Antibody Fv variants against Staphylococcus aureus single-stranded DNA-binding protein

A tyrosine near the end of a helix was the landmark of this site on the SSB domain of the Staphylococcus aureus single-stranded DNA-binding protein. The site continued across strands bearing both hydrophobic and charged side chains to the glutamate that ends the domain sequence. All structures and binding changes described here were computed from modelled interfaces, and none was measured.

Target sequence: MLNRTILVGRLTRDPELRTTQSGVNVASFTLAVNRTFTNAQGEREADFINIIVFKKQAENVNKYLSKGSLAGVDGRLQTRNYENKEGQRVYVTEVVADSIQFLE

Starting Fv: VH: QVQLVQSGAEVKKPGASVKVSCKGSGYTFTDSIMHWVRQAPGQRLEWIGEINPKKAETYYNQKFKGRVTLTVDISASTAYMELSSLRSEDTAVYYCARFRFDLTTPVIKSVWGQGTLVTVSS VL: DVVMTQSPLSLPVTPGEPASISCRSSQSSEPIFAALALNWYLQKPGQSPQLLIYGASNRASGVPDRFSGSGSGTDFTLKISRVEAEDVGVYYCMQKLQPTLTFGQGTKVEIK

Modelled complex:
């Protein structure tokens, strides 16, 4: 029913852009989102969230964002799975972006 | 200490071009977007555009598209703004600026160059 | 295009009295991104702009605690609890929303 995810963080590396056989651009990157608290050792940990974006926004992300860029992501959580080369079922949770904001 | 040092004042005739330089120091030049902003006498600050030094990708305020070119020389840690087909209305102080937002230590680093006066007169 | 509207545009103040400046963005965006992208600058006479407030409410390094910012969505406020002579100049709000960067008209604060 309701599925909304809003993130602000920095890219951990340059985005990856690919094009499907049907010609749809897809960009992917990982966003490092710092937690608002510190752990028992006094360290501020980050969550590393996989982001997928399609079409025109994928082109813009690839063109304008790079490792360390600050971005806002408004989207939805989506799960998928696949079988890896070792025959293991791998489950992936990612955010499919509806909107990406360049914040710097 | 982060610094942006700009080239000196220029006087130009209408129809000419001007190229203003902005040398950055005290930070990794390719880590931050460089912005250009101008201010005509008695007027508000007006954003011209930005350049990502790592990719040399630019985004321009539509008002200036076709007349402005932003470039970088990474080896010299220097950004350039070139404005062509100058008019008297382009008389302004031109600034480079760097904005860096650090969410891990919530401190923003906002550094502006000293400004470059460009005067366009016949 | 995003338009940032400041009010008032001119603000004469007696030293020691409070001052309040509003800024309104024409673009309705996700409130947290709008606030995060909203900054306040002071341009003193003859100087480059200096950052006062970032992310709508956070004081920049070295900024006295008499300055405070608030707001969300499209409406933002800068307050000076007690204006001092060194506070004169033009105050600008600025917002970067994909990918344009927009300044308000400026508010000239001066001692009357």
């Amino acid at each position: 029913m309701l599925n909304r995810t809003i993130l602000v963080g920095r890219l951990t590396r340059d985005p990856e852009l690919r094009t499907t056989q049907s010609g749809v651009n897809v960009a992917s990157f990982t966003l490092a989102v710092n937690r608002t608290f510190t752990n028992a050792q006094g360290e501020r940990e980050a969550d590393f969230i996989n982001i997928i974006v399609f079409k025109k926004q994928a082109e813009n992300v690839n063109k304008y964002l790079s490792k360390g860029s600050l971005a806002g992501v408004d989207g939805r959580l989506q799960t998928r799975n696949y079988e890896n080369k070792e025959g293991q079922r791998v489950y992936v949770t990612e955010v499919v972006a509806d909107s990406i904001q360049f914040l710097e | 200490q982060v610094q942006l040092v700009q080239s000196g004042a220029e006087v130009k005739k209408p129809g000419a071009s001007v190229k203003v330089s902005c040398k950055g120091s005290g930070y990794t030049f390719t880590d931050s977007i460089m912005h250009w902003v101008r201010q005509a006498p008695g007027q508000r600050l007006e954003w011209i555009g930005e350049i990502n030094p790592k990719k040399a990708e630019t985004y321009y305020n539509q008002k200036f598209k076709g007349r402005v070119t932003l470039t970088v020389d990474i080896s010299a840690s220097t950004a350039y703004m070139e404005l062509s087909s100058l008019r008297s209305e382009d008389t302004a102080v031109y600034y480079c600026a760097r904005f860096r937002f650090d969410l891990t230590t919530p401190v923003i680093k906002s550094v502006w160059g000293q400004g470059t006066l460009v005067t366009v007169s016949s | 295009d995003v338009v940032m509207t400041q009010s008032p545009l001119s603000l004469p103040v007696t030293p020691g009295e409070p001052a309040s400046i509003s800024c309104r963005s024409s673009q309705s965006s996700e409130p947290i991104f709008a606030a995060l992208a909203l900054n306040w600058y002071l341009q003193k006479p003859g100087q480059s702009p200096q950052l006062l407030i970032y992310g709508a409410s956070n004081r920049a390094s070295g900024v006295p605690d008499r300055f405070s910012g608030s707001g969300s969505g499209t409406d933002f406020t800068l307050k000076i609890s007690r204006v001092e002579a060194e506070d004169v100049g033009v105050y600008y709000c600025m917002q970067k929303l994909q990918p344009t960067l927009t300044f308000g008209q400026g508010t000239k604060v001066e001692i009357k």

Binder residues carry H: for the heavy chain or L: for the light chain, and target residues have no prefix. Numbering runs sequentially along each chain and follows no antibody scheme.

At the start, CDR-H2 lay against the target from N62 to S66, including that tyrosine, Y64. CDR-H3 met R10, L70 and E104, CDR-L1 covered the strand surface around I6 and V8, and CDR-L3 hydrogen-bonded to the backbone of I100 and E104.

1. The H:R100H, H:L103F and L:Q98L variant, set against the starting design, was predicted to be a slightly weaker binder. Originally H:R100 had rested against R10, H:L103 against L70, and L:Q98 had hydrogen-bonded to the I100 backbone. None of the replacements could be placed reliably, so the cause remained unclear, although a leucine side chain cannot make glutamine's hydrogen bond.

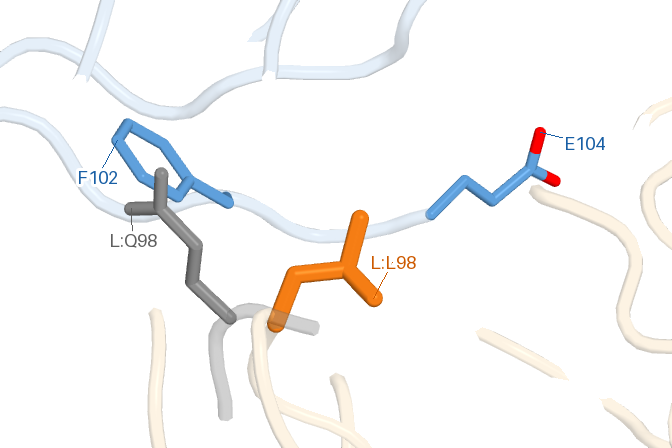
L:Q98L near F102 and E104, with the old binder overlaid on the new pose, the old side chain gray, the new one orange and target residues blue. In every panel, a dashed line is a polar contact in that particular model; the description keeps to bonds found in a majority of the models.

2. With H:E57A and L:E30S, the modelled complex was far more stable. L:E30 had formed a salt bridge with R4 and touched I6, but it also sat near the negative D74; serine only grazed S99 and Q101. H:A57 kept the contact with K63, and H:N52 gained a hydrogen bond to the Y64 backbone. Relief of repulsion from D74 may have outweighed the lost salt bridge, though neither change was tested alone. This became the best design so far.

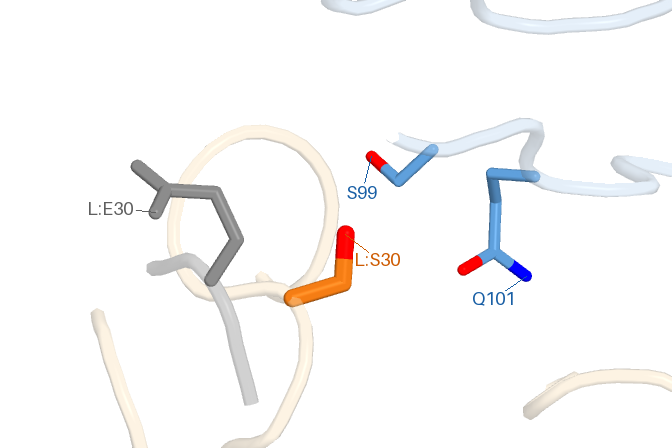
L:E30S with S99 and Q101, the old binder overlaid on the new pose.

3. H:R100N with H:T104Q gave a predicted loss of affinity. H:N100 left R10 and hydrogen-bonded to E104, while H:Q104 exchanged threonine's contact with R44 for hydrogen bonds to N34. Elsewhere, H:K54 lost its salt bridge with D14 and L:Q98 its packing against F102. Those losses may have cost more than the new polar contacts returned.

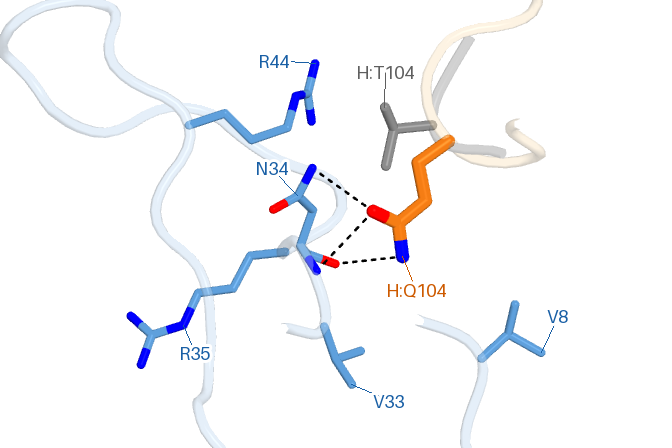
H:T104Q with V8, V33, N34, R35 and R44.

4. As a result of H:R100H and L:I32L, predicted affinity decreased sharply. The arginine had lain against R10 and the isoleucine against I6. The positions of both new side chains were uncertain, so the contacts could not explain the drop or assign it to either change.

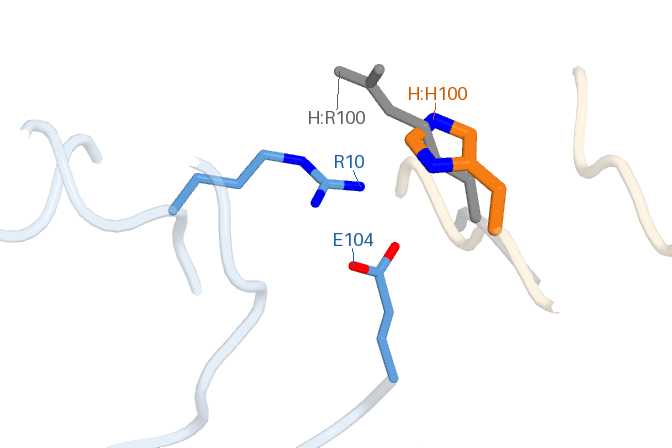
H:R100H with R10 and E104.

5. Once L:Q98L and L:T100P were made, the binder was expected to grip far more loosely than the best design so far. L:Q98 had hydrogen-bonded to the backbone of I100 and F102 and leaned on F102, whereas leucine held no lasting contact. Neither L:T100 nor its replacement engaged the target, and CDR-H3 lost contacts with R10 and E104. Removing the glutamine amide was a plausible cause, but proline could also have distorted the loop.

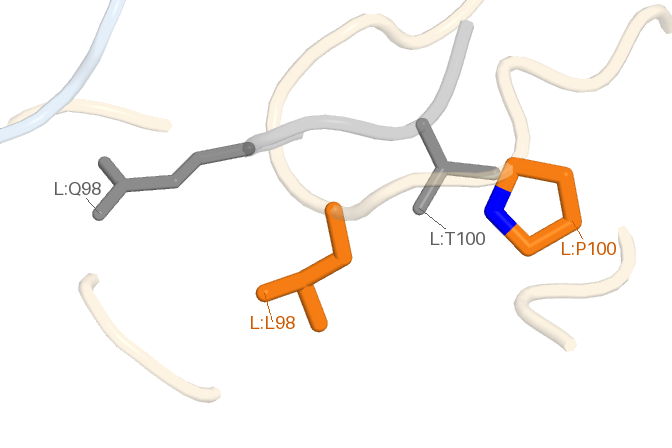
L:Q98L and L:T100P, the old binder overlaid on the new pose, with no target residue near enough to draw.

6. As for L:F33Y with L:Q98I, the binder ended up with far worse predicted binding. L:F33 had covered I6, G72, V73, D74 and Q101, and L:Q98 had held the target backbone. Neither replacement had a dependable pose. On chemical grounds alone, isoleucine would forfeit the side-chain hydrogen bonds, and a tyrosine hydroxyl might be costly to bury.

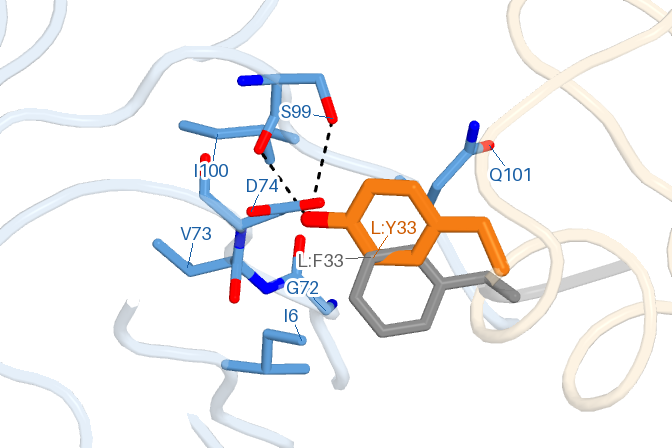
L:F33Y with I6, G72, V73, D74 and Q101.

7. The H:F101Y variant, set against the best design so far, was predicted to be an equivalent binder. Tyrosine kept the hydrogen bonds from its own backbone to R10 and E104 and still lay on L70, though it no longer packed against E104. The shared ring and main chain apparently did the work, with no net benefit from the hydroxyl. The change was not kept.

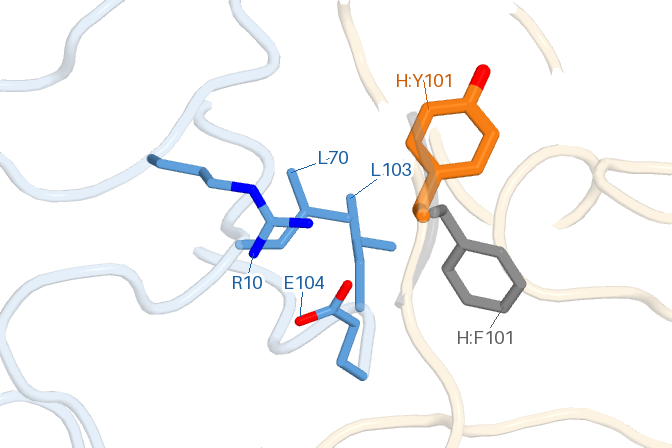
H:F101Y with R10, L70, L103 and E104.

8. With H:R100I, the modelled complex was about as stable as before. Isoleucine removed the positive charge beside R10 but only brushed that residue, L70, L103 and E104. Next door, the H:F101 backbone traded its hydrogen bonds with R10 and E104 for bonding to the L103 backbone. Reduced repulsion and lost contact may have cancelled out, and the arginine stayed.

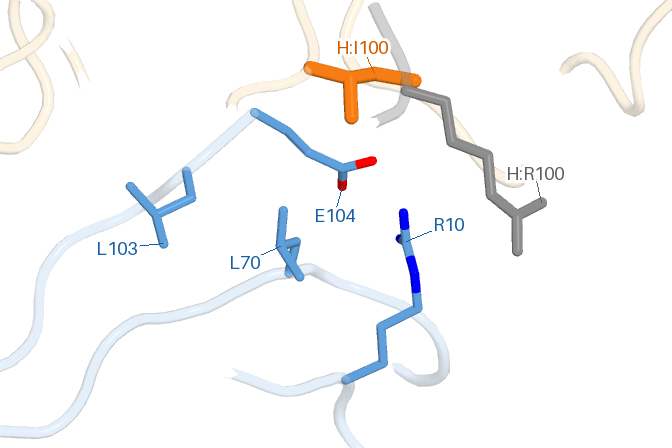
H:R100I with R10, L70, L103 and E104.

9. H:L103M with L:F33V left predicted affinity at parity. Methionine retained L70, reached V8 and hydrogen-bonded through its backbone to N34. The smaller L:V33 kept D74 and Q101 but gave up I6, G72 and V73. A gain in one loop may have offset a loss in the other, and neither change was carried forward.

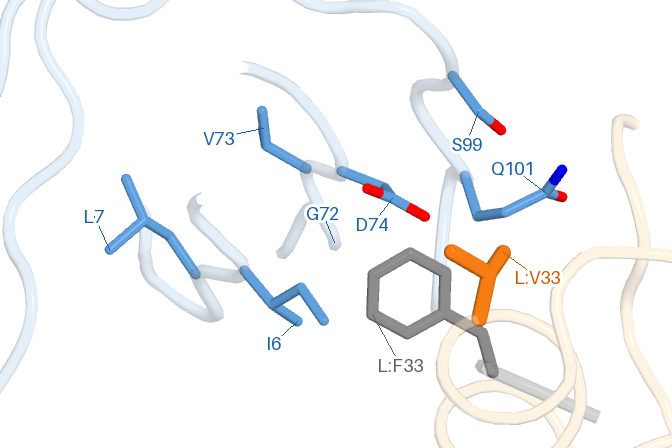
L:F33V with I6, G72, V73, D74 and Q101.

10. As a result of L:P99L, predicted affinity increased. Proline had made no persistent contact, whereas leucine settled against both Y64 and F102. H:A57 also reached Y64 and H:T104 hydrogen-bonded to N34, although L:Q98 stopped packing against F102. The longer hydrophobic side chain probably filled space between the aromatic residues of helix and strand. This became the best design so far.

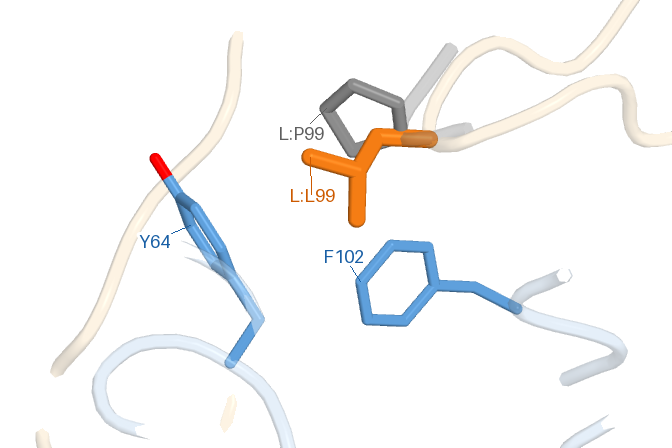
L:P99L with Y64 and F102.

11. Once L:I32W was made, the binder was expected to grip about as tightly as before. Tryptophan preserved the contact with I6 and added packing and a hydrogen bond at D74. The extra contacts brought no clear benefit, perhaps because they displaced water from a charged group. Isoleucine was retained.

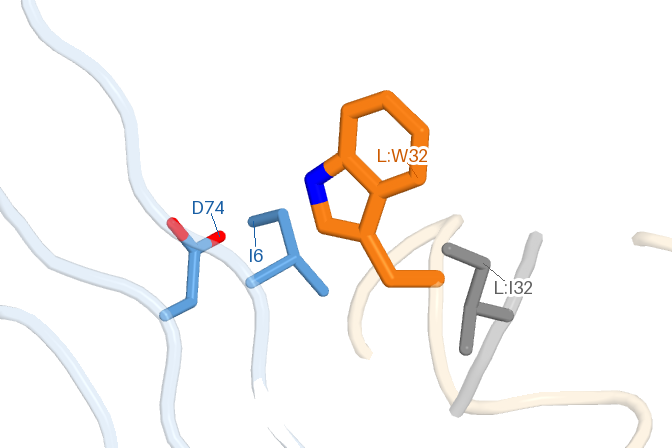
L:I32W with I6 and D74.

12. As for H:T104D with L:K96R, the binder ended up binding worse in the prediction. H:T104 had hydrogen-bonded to N34 and touched R44, and aspartate held neither. L:R96 kept lysine's hydrogen bonds and its contact with F102 but lost the packing against E104. Either loss could have contributed.

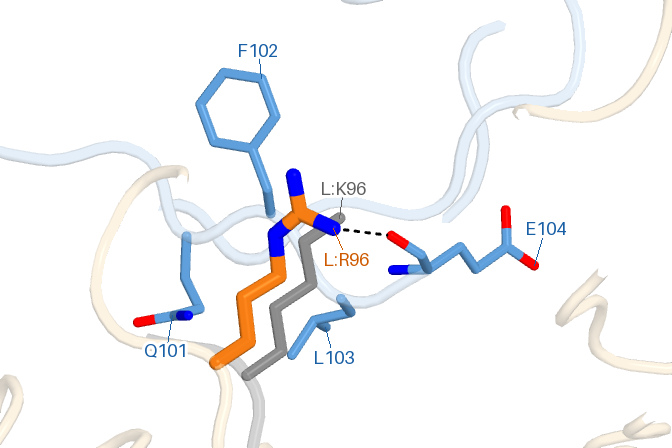
L:K96R with Q101, F102, L103 and E104.

13. The H:T58P, L:A37L and L:L97N variant was predicted to be a stronger binder than the best design so far. L:L37 packed against Q101 and L103, which alanine had scarcely reached. H:P58 skimmed Y64 as threonine had, and L:N97 gave up a faint contact with Q101. Better filling by L:L37 was the most direct explanation, but heavy-chain contacts also shifted, and no change was isolated. All three were carried forward.

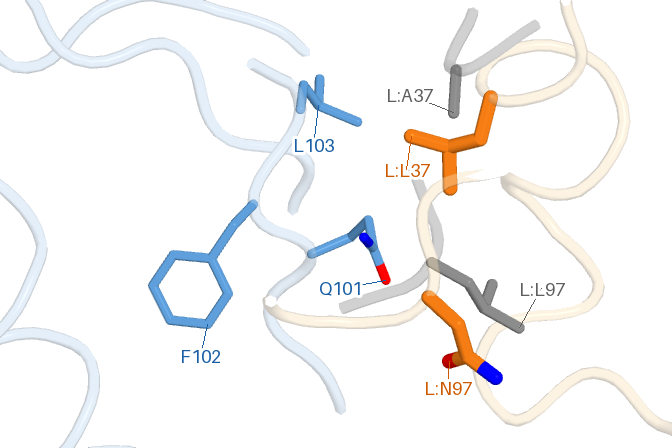
L:A37L and L:L97N with Q101, F102 and L103.

14. With H:F101Y and L:S29I, the computed stability of the complex was essentially unchanged. In this background H:F101 rested on L103; tyrosine instead met L70 and E104 and made backbone hydrogen bonds to R10 and E104. Neither L:S29 nor L:I29 engaged the target consistently. The two arrangements of CDR-H3 seemed comparable, and the changes were dropped.

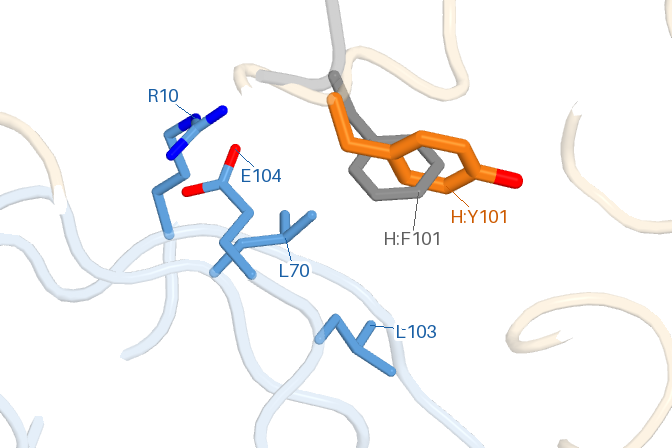
H:F101Y with R10, L70, L103 and E104.

15. H:K54R, H:A56G and H:F101Y together gave parity in predicted affinity. H:R54 stayed against S66 but lost lysine's hydrogen bond to the K67 backbone, and H:G56, like alanine, had no regular partner. H:Y101 repeated its contacts from variant 14, again suggesting that either aromatic ring served. The best design so far stood.

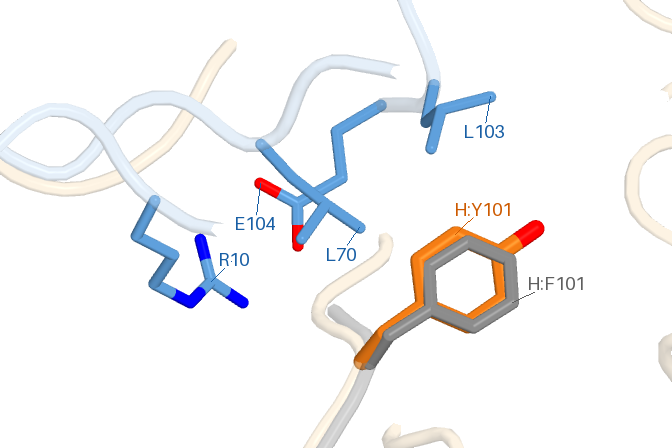
H:F101Y with R10, L70, L103 and E104.

16. As a result of H:A57D and H:F101K, predicted affinity probably decreased. Aspartate only grazed K63 and Y64, where alanine had fitted closely. H:K101 hydrogen-bonded through its backbone to R10 but lost the ring's contact with L103. Charged side chains may have suited these packing positions poorly, though the result was uncertain.

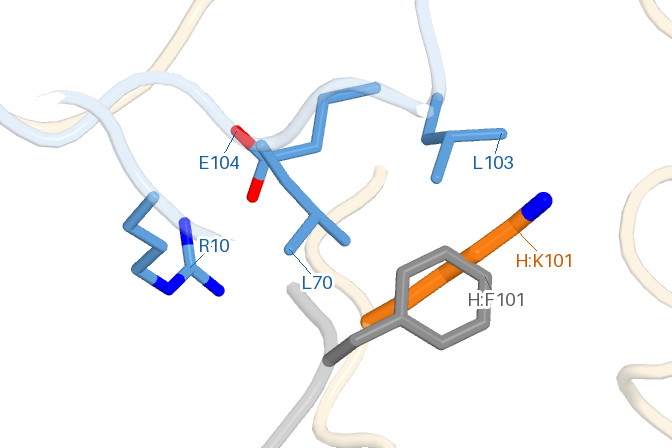
H:F101K with R10, L70, L103 and E104.

17. Once H:T104D and H:I108L were made, the binder was expected to grip slightly more tightly. By now H:T104 had no stable contact, and aspartate lightly touched N34 and R44. Neither H:I108 nor H:L108 engaged the target, while H:L103 gained contact with R10. Weak attraction to R44 or a small loop adjustment may have helped; unlike in variant 12, threonine had no hydrogen bond to lose. Both changes were kept.

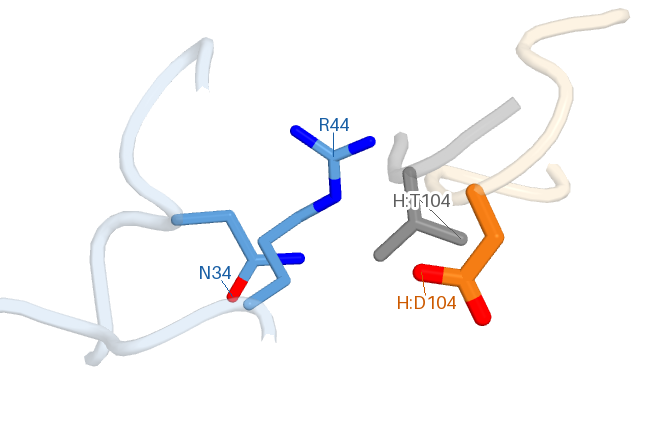
H:T104D with N34 and R44.

18. As for H:N52Y, H:K109R and L:K96R, predicted binding ended up about as good as before. H:Y52 kept a hydrogen bond to S66, lost that to the Y64 backbone, bonded to S69 and touched L65. L:R96 added a hydrogen bond to the F102 backbone and shifted packing from E104 to L103. H:R109, like lysine, made no lasting contact. Packing lost by H:I33, H:K54 and H:L103 may have balanced the gains, and the changes were not kept.

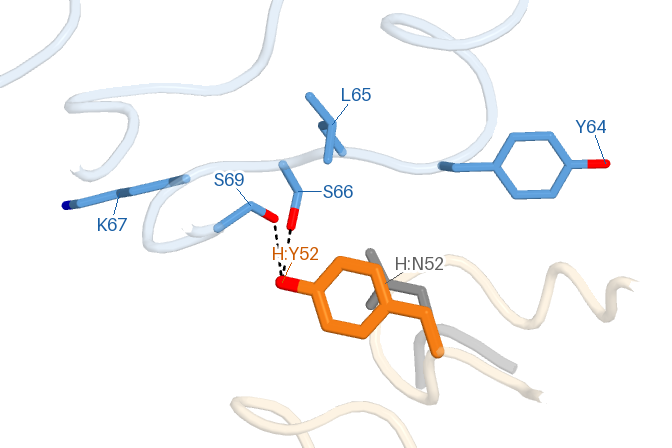
H:N52Y with Y64, L65, S66, K67 and S69.

19. The H:N52R, L:L36W and L:L99F variant, set against the best design so far, was predicted to be a weaker binder. H:R52 gave up asparagine's hydrogen bonds to Y64 and S66, instead leaning on Y64 and bonding to the E104 backbone. L:W36 added contact with V8, and L:F99 with N60. However, H:H35 lost its bond to E104 and L:L37 its contact with L103, suggesting that the larger side chains displaced their neighbours.

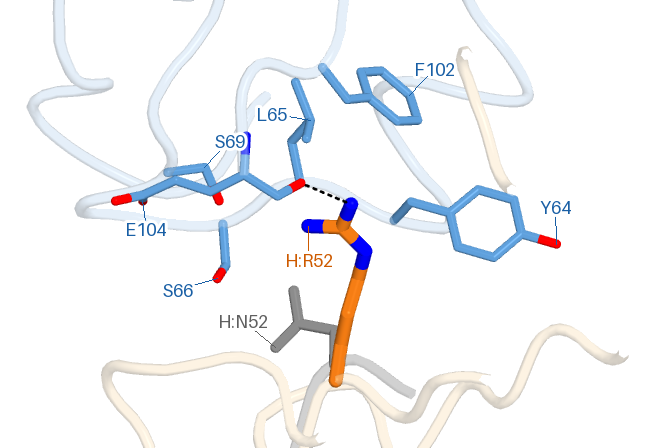
H:N52R with Y64, L65, S66, S69, F102 and E104.

The best design overall was variant 17, which had a confidently modelled interface and was predicted to bind far better than the start. It carried H:E57A, H:T58P, H:T104D, H:I108L, L:E30S, L:A37L, L:L97N and L:P99L.

Final Fv: VH: QVQLVQSGAEVKKPGASVKVSCKGSGYTFTDSIMHWVRQAPGQRLEWIGEINPKKAAPYYNQKFKGRVTLTVDISASTAYMELSSLRSEDTAVYYCARFRFDLDTPVLKSVWGQGTLVTVSS VL: DVVMTQSPLSLPVTPGEPASISCRSSQSSSPIFAALLLNWYLQKPGQSPQLLIYGASNRASGVPDRFSGSGSGTDFTLKISRVEAEDVGVYYCMQKNQLTLTFGQGTKVEIK

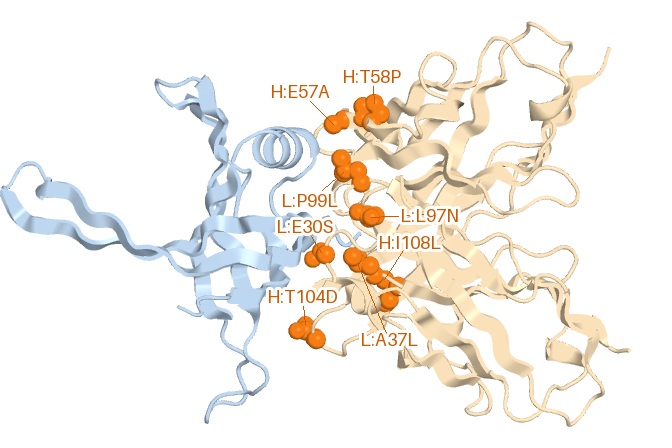
The whole final complex, with the target pale blue, the binder pale orange and side chains that differ from the start as orange spheres.

The predictions favored medium-sized hydrophobic side chains alongside polar groups that held the target's backbone. The clearest case was L:L99 against Y64 and F102, the only improvement traced to a single change. L:L37 offered similar packing on Q101 and L103. Backbone hydrogen bonds came from L:Q98, L:K96 and H:H35 along I100 to E104, and from H:N52, H:K54 and H:K55 around the end of the helix. The small residues H:A57 and L:S30 were favored as a pair over glutamates.

Other positions allowed some choice. H:F101, on L70, could equally be tyrosine, H:R100 could be isoleucine, and L:I32 could be tryptophan. L:F33 covered the patch around I6 and G72, although valine was tolerated there together with H:L103M.

The predictions argued most consistently against a hydrophobic replacement for L:Q98. They also disfavored variants with histidine or asparagine in place of H:R100, acidic residues in place of H:A57 or L:S30, or simultaneous enlargement of H:N52, L:L36 and L:L99, though all these cautions rested on combined changes. Added contacts alone did not ensure better predicted binding, and extra bulk seemed most useful where a short side chain had left the target's surface uncovered.